Researcher: The target is a Crinkler effector N-terminal domain-containing protein from Peronosporaceae: MVKLFCAIVGVAGSAFSVRVDESDSVDDLKKAIKEEKMYLFPADKLQLFLAKKDEGRGAWLTEADVNNGVKDTDGLTPLDVAGAPLNLVDLSAEDVRFRVTKEDIMAKKTPVHVLVVVPEGAVGSASETSKMDQVVQEVHEIGMSTQR

The starting binder is an antibody Fv: VH: DVQLQESGPSLVKPSQTLSLTCSVTGDSDRPELWSWIRKFPGNRLEYMGYVNDSGNALYNPSLKSRISITRDTSKNQYYLDLNSVTTEDTATYYCANRPLEYWGQGTLVTVSA VL: DIVLTQSPATLSVTPGNSVSLSCRASQSISSSLHWYQQKSHESPRLLIKAVSTRASGIPSRFSGSGSGTDFTLSINSVETEDFGMYFCQQDYGLPYTFGGGTKLEIK

The two are predicted to dock like this:
């Protein structure tokens, strides 16, 4: 299992993580993202990009980069082969392994591995619906947890 | 390997809440997403919903007003609560991981007066 | 809801012969179709992921094909341990759904 850090293009503070197996496909990664974000549209509507500068030759983007204005995917390699294993598209356990200091975390210099482009229009509608459902579900979960 | 085991009552009366626990053990101790599935008499399977890594759940719309899926990561346990049950909720209940690769052994729950 | 229709409902076969099981979706689900086996008193077992990828430990006599709306599970040279129920499942659209199953039984 590998932990991939993801962010939504054009949405500051949108970093999140998913756990997948490095032998899983790009399509499996899209499904994991859809389920983590609770998107209602089919996962194949997501467009994914390797968040590595200079078309995969540079450094990983950071959480700070995303927060400071990653507005598009210029210069990033698309992950557009649905059947490609993640370990063959620079998302192996070794590729994403990193060491960070406490200072790095506080400065938001932790890496982002995947940028996600969400279908236009669906972001507004899906986000608002997911937030409301999530709030209702969280309140329900808290009630059930205290009963256990 | 991952092992899953469902536990809870085998008999529940109509109008009560059905409460089940899924206990997860084994080498893959940080599964990403956990699902509840039930199998009705007559071999019909129904996906009930999931809880994701952030602790948020999404439910089959047919169950949304009655269902709760929650977790306790410190115990590595996942919970199903189904409110206001009827005899139509009689089924074998399974927990499974994403992508439904590891399944519990299943527990038969009968809803009867 | 996306309906998965499996046919035939029951398939009788002599061990050593080959069979094909059909799953048809009510709309295109791309390649988001998975196959499960369930024997009596056991839990479902993932056989084939994403139409054609065998799960770990699944014998090569199991194979899958299709796309869009029409999918097939093939079992070459059926063995006695293969008898039981077979289900297809889609995770393309919410809610996720299962087919009604095909029972594979000894002829």
């Amino acid at each position: 299992m590998v932990k991939l850090f993801c962010a939504i293009v054009g949405v500051a503070g949108s970093a999140f993580s998913v756990r997948v197996d490095e032998s899983d496909s790009v399509d499996d990664l899209k499904k994991a993202i859809k389920e983590e974000k609770m998107y209602l549209f089919p996962a194949d509507k997501l467009q994914l990009f390797l968040a590595k500068k200079d078309e995969g030759r540079g450094a990983w983007l950071t959480e700070a980069d995303v927060n400071n204005g990653v507005k598009d995917t210029d210069g990033l390699t698309p992950l557009d082969v649905a059947g490609a294993p993640l370990n063959l598209v620079d998302l192996s356990a070794e590729d994403v392994r990193f060491r960070v200091t406490k200072e790095d975390i506080m400065a938001k210099k932790t890496p982002v591995h995947v940028l996600v482009v969400v279908p236009e229009g669906a972001v507004g509608s899906a986000s608002e619906t997911s937030k409301m459902d999530q709030v209702v579900q969280e309140v329900h979960e808290i009630g059930m947890s205290t009963q256990r | 390997d991952v092992q899953l085991q469902e536990s809870g009552p085998s008999l529940v009366k109509p109008s009560q809440t059905l409460s089940l626990t899924c206990s997860v053990t084994g080498d893959s101790d940080r599964p990403e997403l956990w699902s509840w599935i039930r199998k009705f008499p007559g071999n019909r399977l129904e996906y009930m919903g999931y809880v994701n890594d952030s602790g948020n759940a999404l439910y089959n719309p047919s169950l949304k007003s009655r269902i709760s899926i929650t977790r306790d990561t410190s115990k590595n346990q996942y919970y199903l609560d189904l409110n206001s049950v009827t005899t139509e909720d009689t089924a074998t209940y399974y927990c499974a991981n994403r992508p439904l690769e590891y399944w519990g052994q299943g527990t038969l729950v009968t809803v009867s007066a | 809801d996306i309906v998965l229709t499996q046919s035939p409902a029951t398939l009788s076969v002599t061990p050593g012969n080959s069979v094909s099981l059909s799953c048809r979706a009510s709309q295109s689900i791309s390649s988001s179709l998975h196959w499960y086996q369930q024997k009596s008193h056991e839990s479902p077992r993932l056989l084939i992921k994403a139409v054609s990828t065998r799960a770990s430990g699944i014998p090569s006599r199991f194979s899958g094909s299709g796309s869009g709306t029409d999918f097939t599970l093939s079992i070459n040279s059926v063995e006695t341990e293969d008898f039981g129920m077979y289900f297809c499942q889609q995770d393309y659209g919410l809610p996720y759904t299962f087919g009604g199953g095909t029972k594979l039984e000894i002829k």

Where do they meet?

Modeller: Mainly along a helical stretch of the target bearing Lys31, Lys34, Glu35 and Glu36, flanked by Arg19 on a strand and by Met38, Leu40 and Pro42 in a loop. All structures and substitution effects here are computed, not measured. HC and LC mark the binder's heavy and light chains, each numbered sequentially.

Researcher: What does LC Tyr96→Lys do, in CDR-L3?

Modeller: It is predicted to improve binding, and this design becomes the parent. Tyrosine hydrogen-bonds to target Glu35, whereas lysine forms a salt bridge with it in a shifted pose. Pairing that carboxylate with a positive charge probably accounts for the gain.

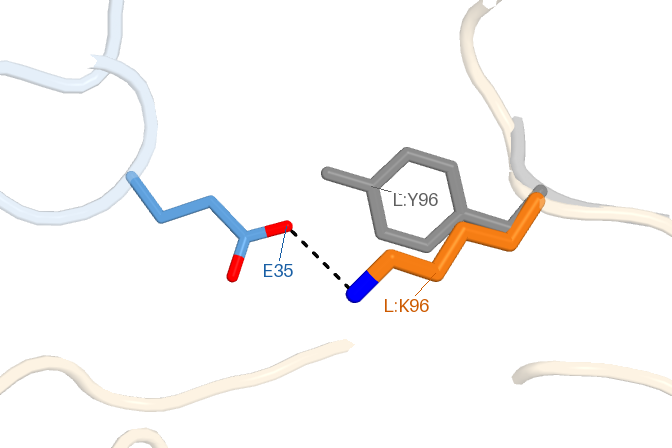
LC Tyr96→Lys beside target Glu35, with the old side chain gray, the new one orange and the target blue. The close-ups each come from a single predicted structure, whose polar contacts are dashed; the text counts only contacts that most of the models share.

Researcher: And HC Arg30→Glu and Leu33→Ile in CDR-H1, with HC Asp53→Leu in CDR-H2?

Modeller: The calculation favors the trio, and all three carry forward. HC Arg30 has no steady contact, but glutamate pairs with target Arg19. HC Leu53 also rests against Arg19, keeping the backbone hydrogen bond to target Glu36 while removing a negative charge near it. HC Ile33 touches target Glu35 as leucine does. As the pose moves, LC Tyr92 gains a backbone hydrogen bond to target Lys34, and LC Lys49 loses its salt bridge to target Asp28. No single substitution can take the credit.

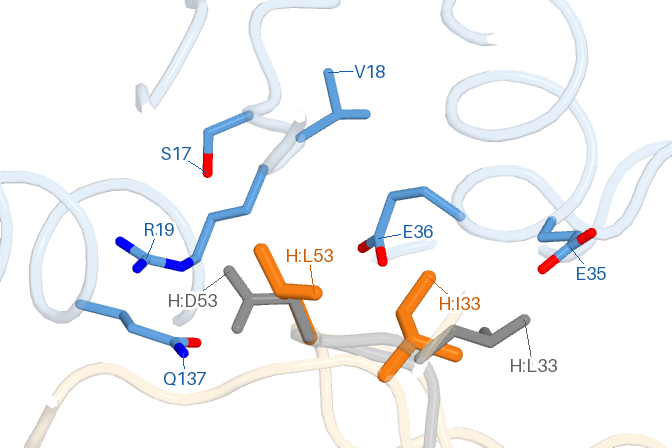
HC Asp53→Leu and Leu33→Ile near target Arg19, Glu35 and Glu36.

Researcher: What about LC Gly93→Leu with Lys96→Arg, both in CDR-L3?

Modeller: Predicted binding is much weaker, so the parent stays. The contacts don't explain it: leucine reaches target Pro42, where glycine has no stable partner, and arginine keeps the bridge to target Glu35. The pose shifts, so the loop may accommodate the extra bulk poorly.

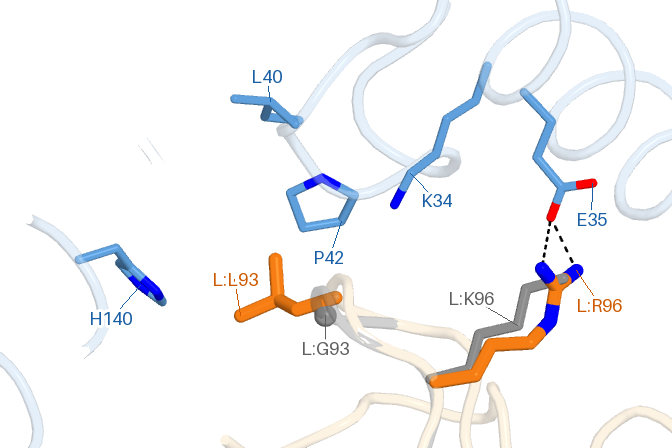
LC Gly93→Leu and Lys96→Arg with target Glu35 and Pro42.

Researcher: And LC Tyr92→Phe with Leu94→Phe, in the same loop?

Modeller: The pair is strongly disfavored by the calculation and is dropped. In the parent, LC Tyr92 has its backbone bond to target Lys34 and lies against Pro42, while LC Leu94 nestles against target Lys34 and Leu40. The variant cannot be placed reliably, so whether the missing hydroxyl or the added ring is responsible stays open.

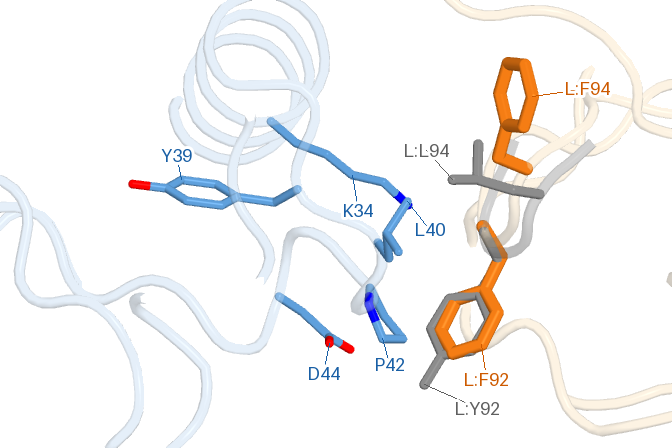
LC Tyr92→Phe and Leu94→Phe overlaid on the parent's pose, near target Lys34, Leu40 and Pro42.

Researcher: What happens with HC Trp34→Val in CDR-H1 and LC Ala55→Met in CDR-L2?

Modeller: This design outperforms in silico and becomes the parent. Neither position steadily touches the target before or after, so the effect is presumably indirect. In the adjusted pose, HC Asn52 meets target Met38 and LC Lys49 regains target Asp28. Meanwhile HC Glu30 loses its bridge to target Arg19, and HC Ile33 leaves target Glu35.

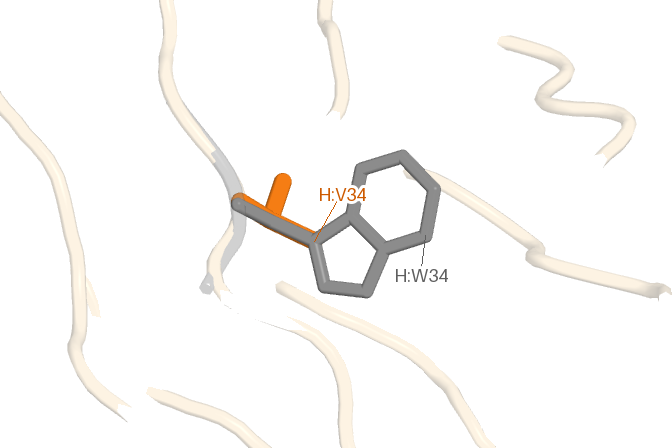
HC Trp34→Val, with no target residue close enough to be drawn.

Researcher: What does LC Asp91→Ser do, in CDR-L3?

Modeller: It is predicted to impair binding severely and is not kept. The aspartate sits against target Lys31 and forms a salt bridge with it, despite lying near the like-charged target Glu35. Serine leaves no trustworthy pose, which suggests that the bridge is worth more than relief from that repulsion.

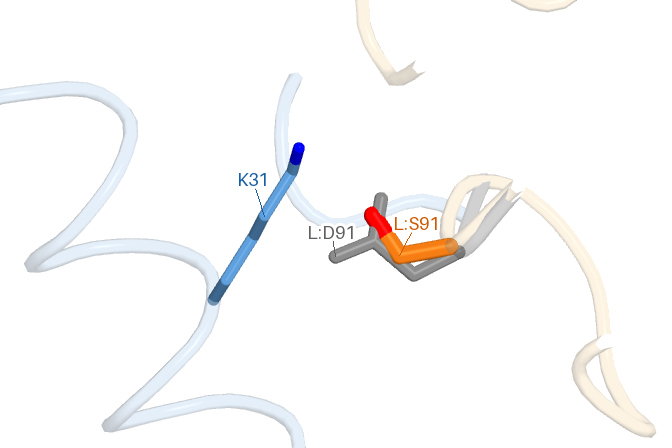
LC Asp91→Ser overlaid on the parent's pose, beside target Lys31.

Researcher: How about HC Tyr50→Trp with Leu58→Ile, in CDR-H2?

Modeller: They underperform badly in silico, and the parent stands. Like tyrosine, tryptophan hydrogen-bonds to the backbone of target Glu35 and contacts Glu35 and Met38. Isoleucine likewise keeps leucine's contact with Met38. However, the pose moves and LC Leu94 comes away from target Lys34, so the new shapes may disturb a close fit.

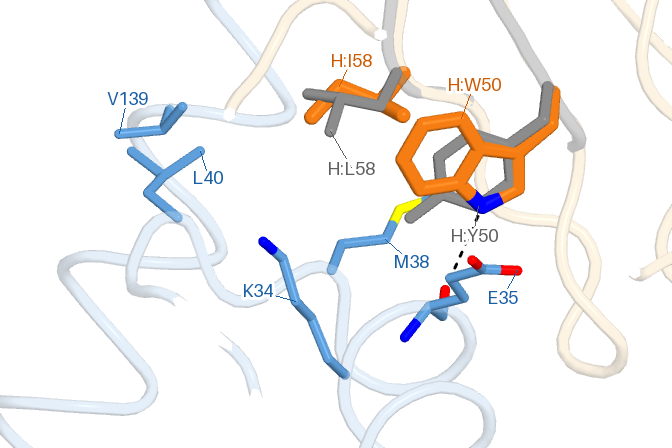
HC Tyr50→Trp and Leu58→Ile around target Lys34, Glu35 and Met38.

Researcher: And HC Glu30→Asp?

Modeller: Predicted binding is essentially unchanged, so glutamate stays. In this parent it bridges to target Lys3 and leans on target Arg19. The shorter aspartate keeps the bridge but not the Arg19 packing, which apparently matters little.

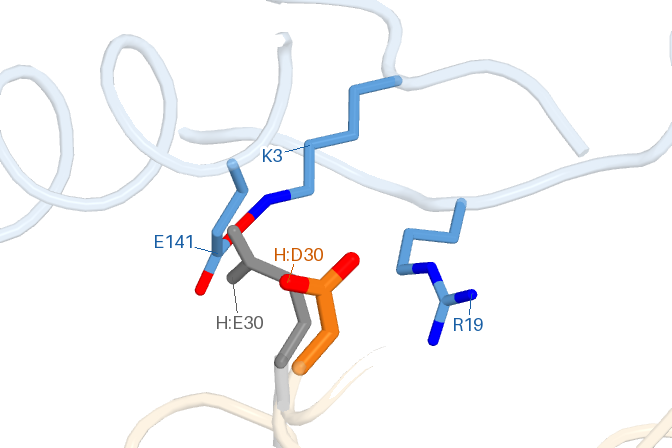
HC Glu30→Asp near target Lys3 and Arg19.

Researcher: What if HC Glu30→Arg, Ile33→Leu and Val34→Trp restore the starting CDR-H1?

Modeller: The calculation disfavors that, and the parent is retained. Arginine trades the bridge with target Lys3 for a backbone hydrogen bond to target Arg19. Leucine contacts target Glu35, where isoleucine only grazes Glu36. Tryptophan still has no steady partner, but the pose shifts and HC Asn52 loses target Met38. That contact arrives and departs with HC Val34, hinting at an indirect role, though valine is never changed alone.

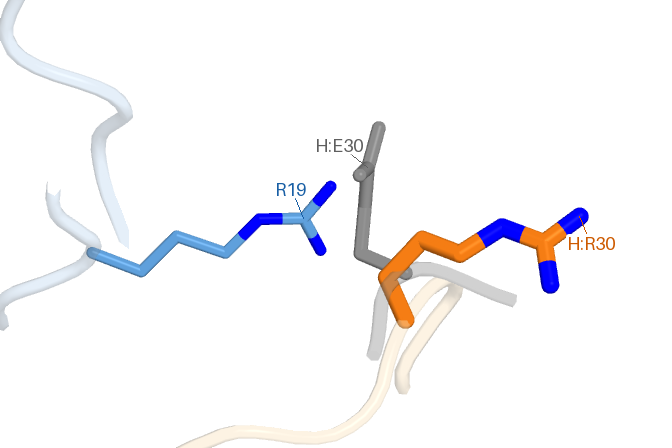
HC Glu30→Arg beside target Arg19.

Researcher: What about HC Pro31→Ser in CDR-H1, HC Leu53→His and LC Lys96→Asn?

Modeller: Predicted binding is far weaker, and none is adopted. Serine only brushes target Arg19, as proline does, and histidine preserves leucine's contacts with target Glu36. Neutral asparagine, though, gives up the salt bridge to target Glu35. That is a plausible cause, but not an isolated one. LC Leu94 also slips off target Lys34, while HC Ser28 gains a hydrogen bond to target Arg19.

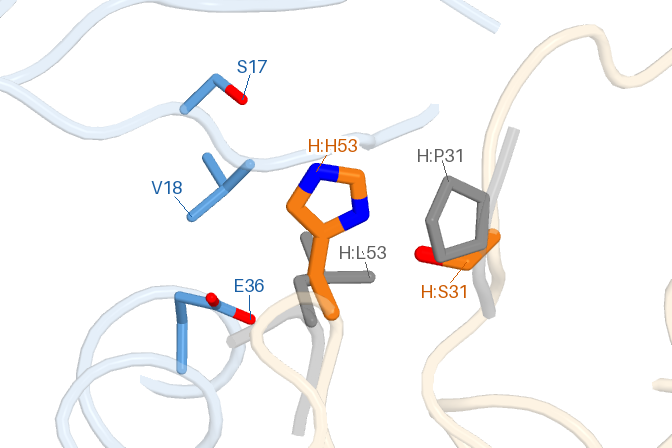
HC Leu53→His and Pro31→Ser near target Ser17, Val18 and Glu36.

Researcher: And HC Glu30→Arg with Ile33→Ser?

Modeller: The calculation is indifferent, so the parent remains. Arginine loses the bridge to target Lys3 and hardly reaches Arg19, while serine gives up a marginal touch on target Glu36. HC Leu53 picks up target Val18, which may compensate. Evidently the negative charge at HC position 30 is dispensable in this combination.

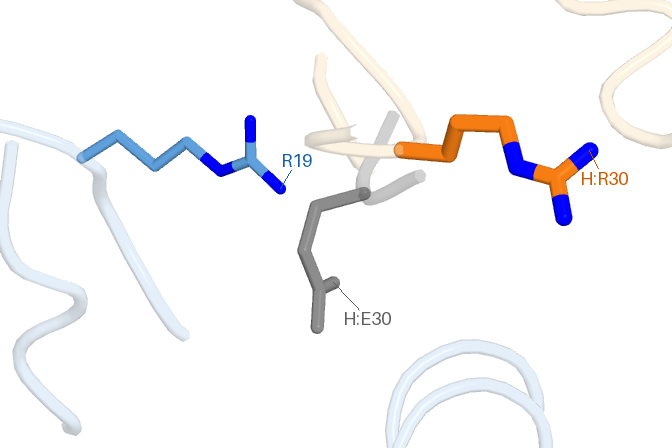
HC Glu30→Arg and nearby target Arg19.

Researcher: What comes of HC Ser28→Asp in CDR-H1, with HC Asn52→Leu and Leu53→Lys?

Modeller: The set is heavily disfavored by the calculation and discarded. In the parent, HC Ser28 merely skims target Arg19, but HC Asn52 and Leu53 both hydrogen-bond and pack with target Glu36, and Asn52 also touches Met38. Leucine lacks asparagine's hydrogen-bonding amide, which could matter. With no dependable pose for the variant, that remains a guess.

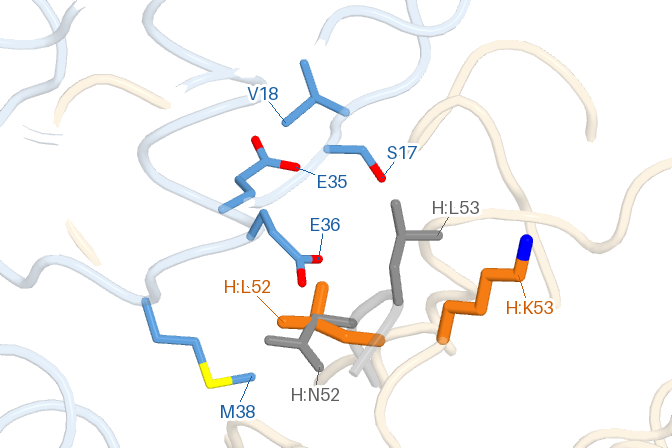
HC Asn52→Leu and Leu53→Lys overlaid on the parent's pose, near target Glu35, Glu36 and Met38.

Researcher: How does LC Asp91→Glu fare?

Modeller: It underperforms in silico, so aspartate stays. Glutamate still touches target Lys31 and remains near target Glu35, but the salt bridge is gone. Taken with the serine step, this suggests the position needs both a negative charge and the right reach.

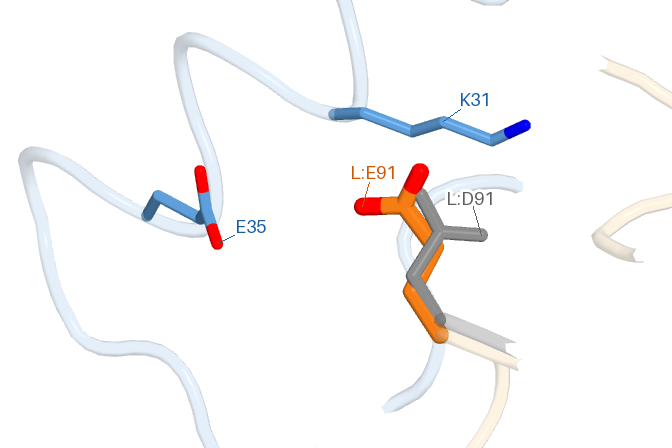
LC Asp91→Glu with target Lys31 and Glu35.

Researcher: And HC Ser28→Tyr?

Modeller: It performs about equally in silico and is not carried forward. Despite its size, tyrosine makes only glancing contact with target Arg19, as serine does. In the shifted pose, HC Glu30 exchanges packing on Arg19 for a salt bridge with it.

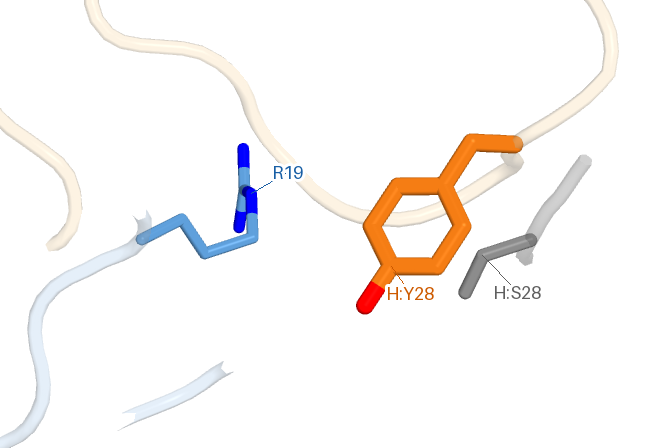
HC Ser28→Tyr next to target Arg19.

Researcher: Which design is best overall?

Modeller: The one carrying HC Arg30→Glu, Leu33→Ile, Trp34→Val and Asp53→Leu, plus LC Ala55→Met and Tyr96→Lys. Its interface is modelled confidently, and its predicted binding is much stronger than that of the starting Fv: VH: DVQLQESGPSLVKPSQTLSLTCSVTGDSDEPEIVSWIRKFPGNRLEYMGYVNLSGNALYNPSLKSRISITRDTSKNQYYLDLNSVTTEDTATYYCANRPLEYWGQGTLVTVSA VL: DIVLTQSPATLSVTPGNSVSLSCRASQSISSSLHWYQQKSHESPRLLIKAVSTRMSGIPSRFSGSGSGTDFTLSINSVETEDFGMYFCQQDYGLPKTFGGGTKLEIK

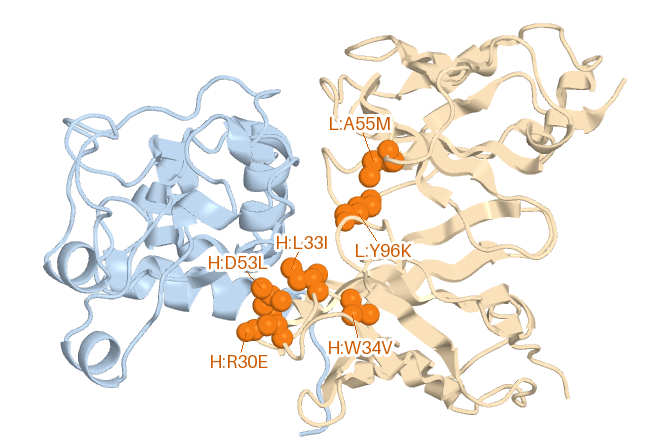
The whole complex, with the target pale blue, the binder pale orange and side chains that differ from the start as orange spheres.

Researcher: So what does this target want from a binder?

Modeller: The predictions favor well-placed complementary charges along its helix: a short acid at LC 91 for target Lys31, and lysine at LC 96 for target Glu35. These have the clearest support, from single substitutions. LC Lys49 adds framework salt bridges to target Asp24 and Asp28.

Around them, the favored design uses HC Tyr50, Asn52, Leu53 and Ser54 to hydrogen-bond with target Glu35 and Glu36, and HC Leu58 to cover target Met38. LC Tyr92 and Leu94 supply aromatic and aliphatic packing against target Lys34, Leu40 and Pro42. HC 28, 30 and 33 appear more tolerant.

The calculations argue against neutralizing or lengthening LC Asp91. Combinations that remove the charge at LC 96, replace HC Asn52, or add bulk at HC 50 or LC 93 and 94 are also disfavored, sometimes even when the replaced residues' contacts survive.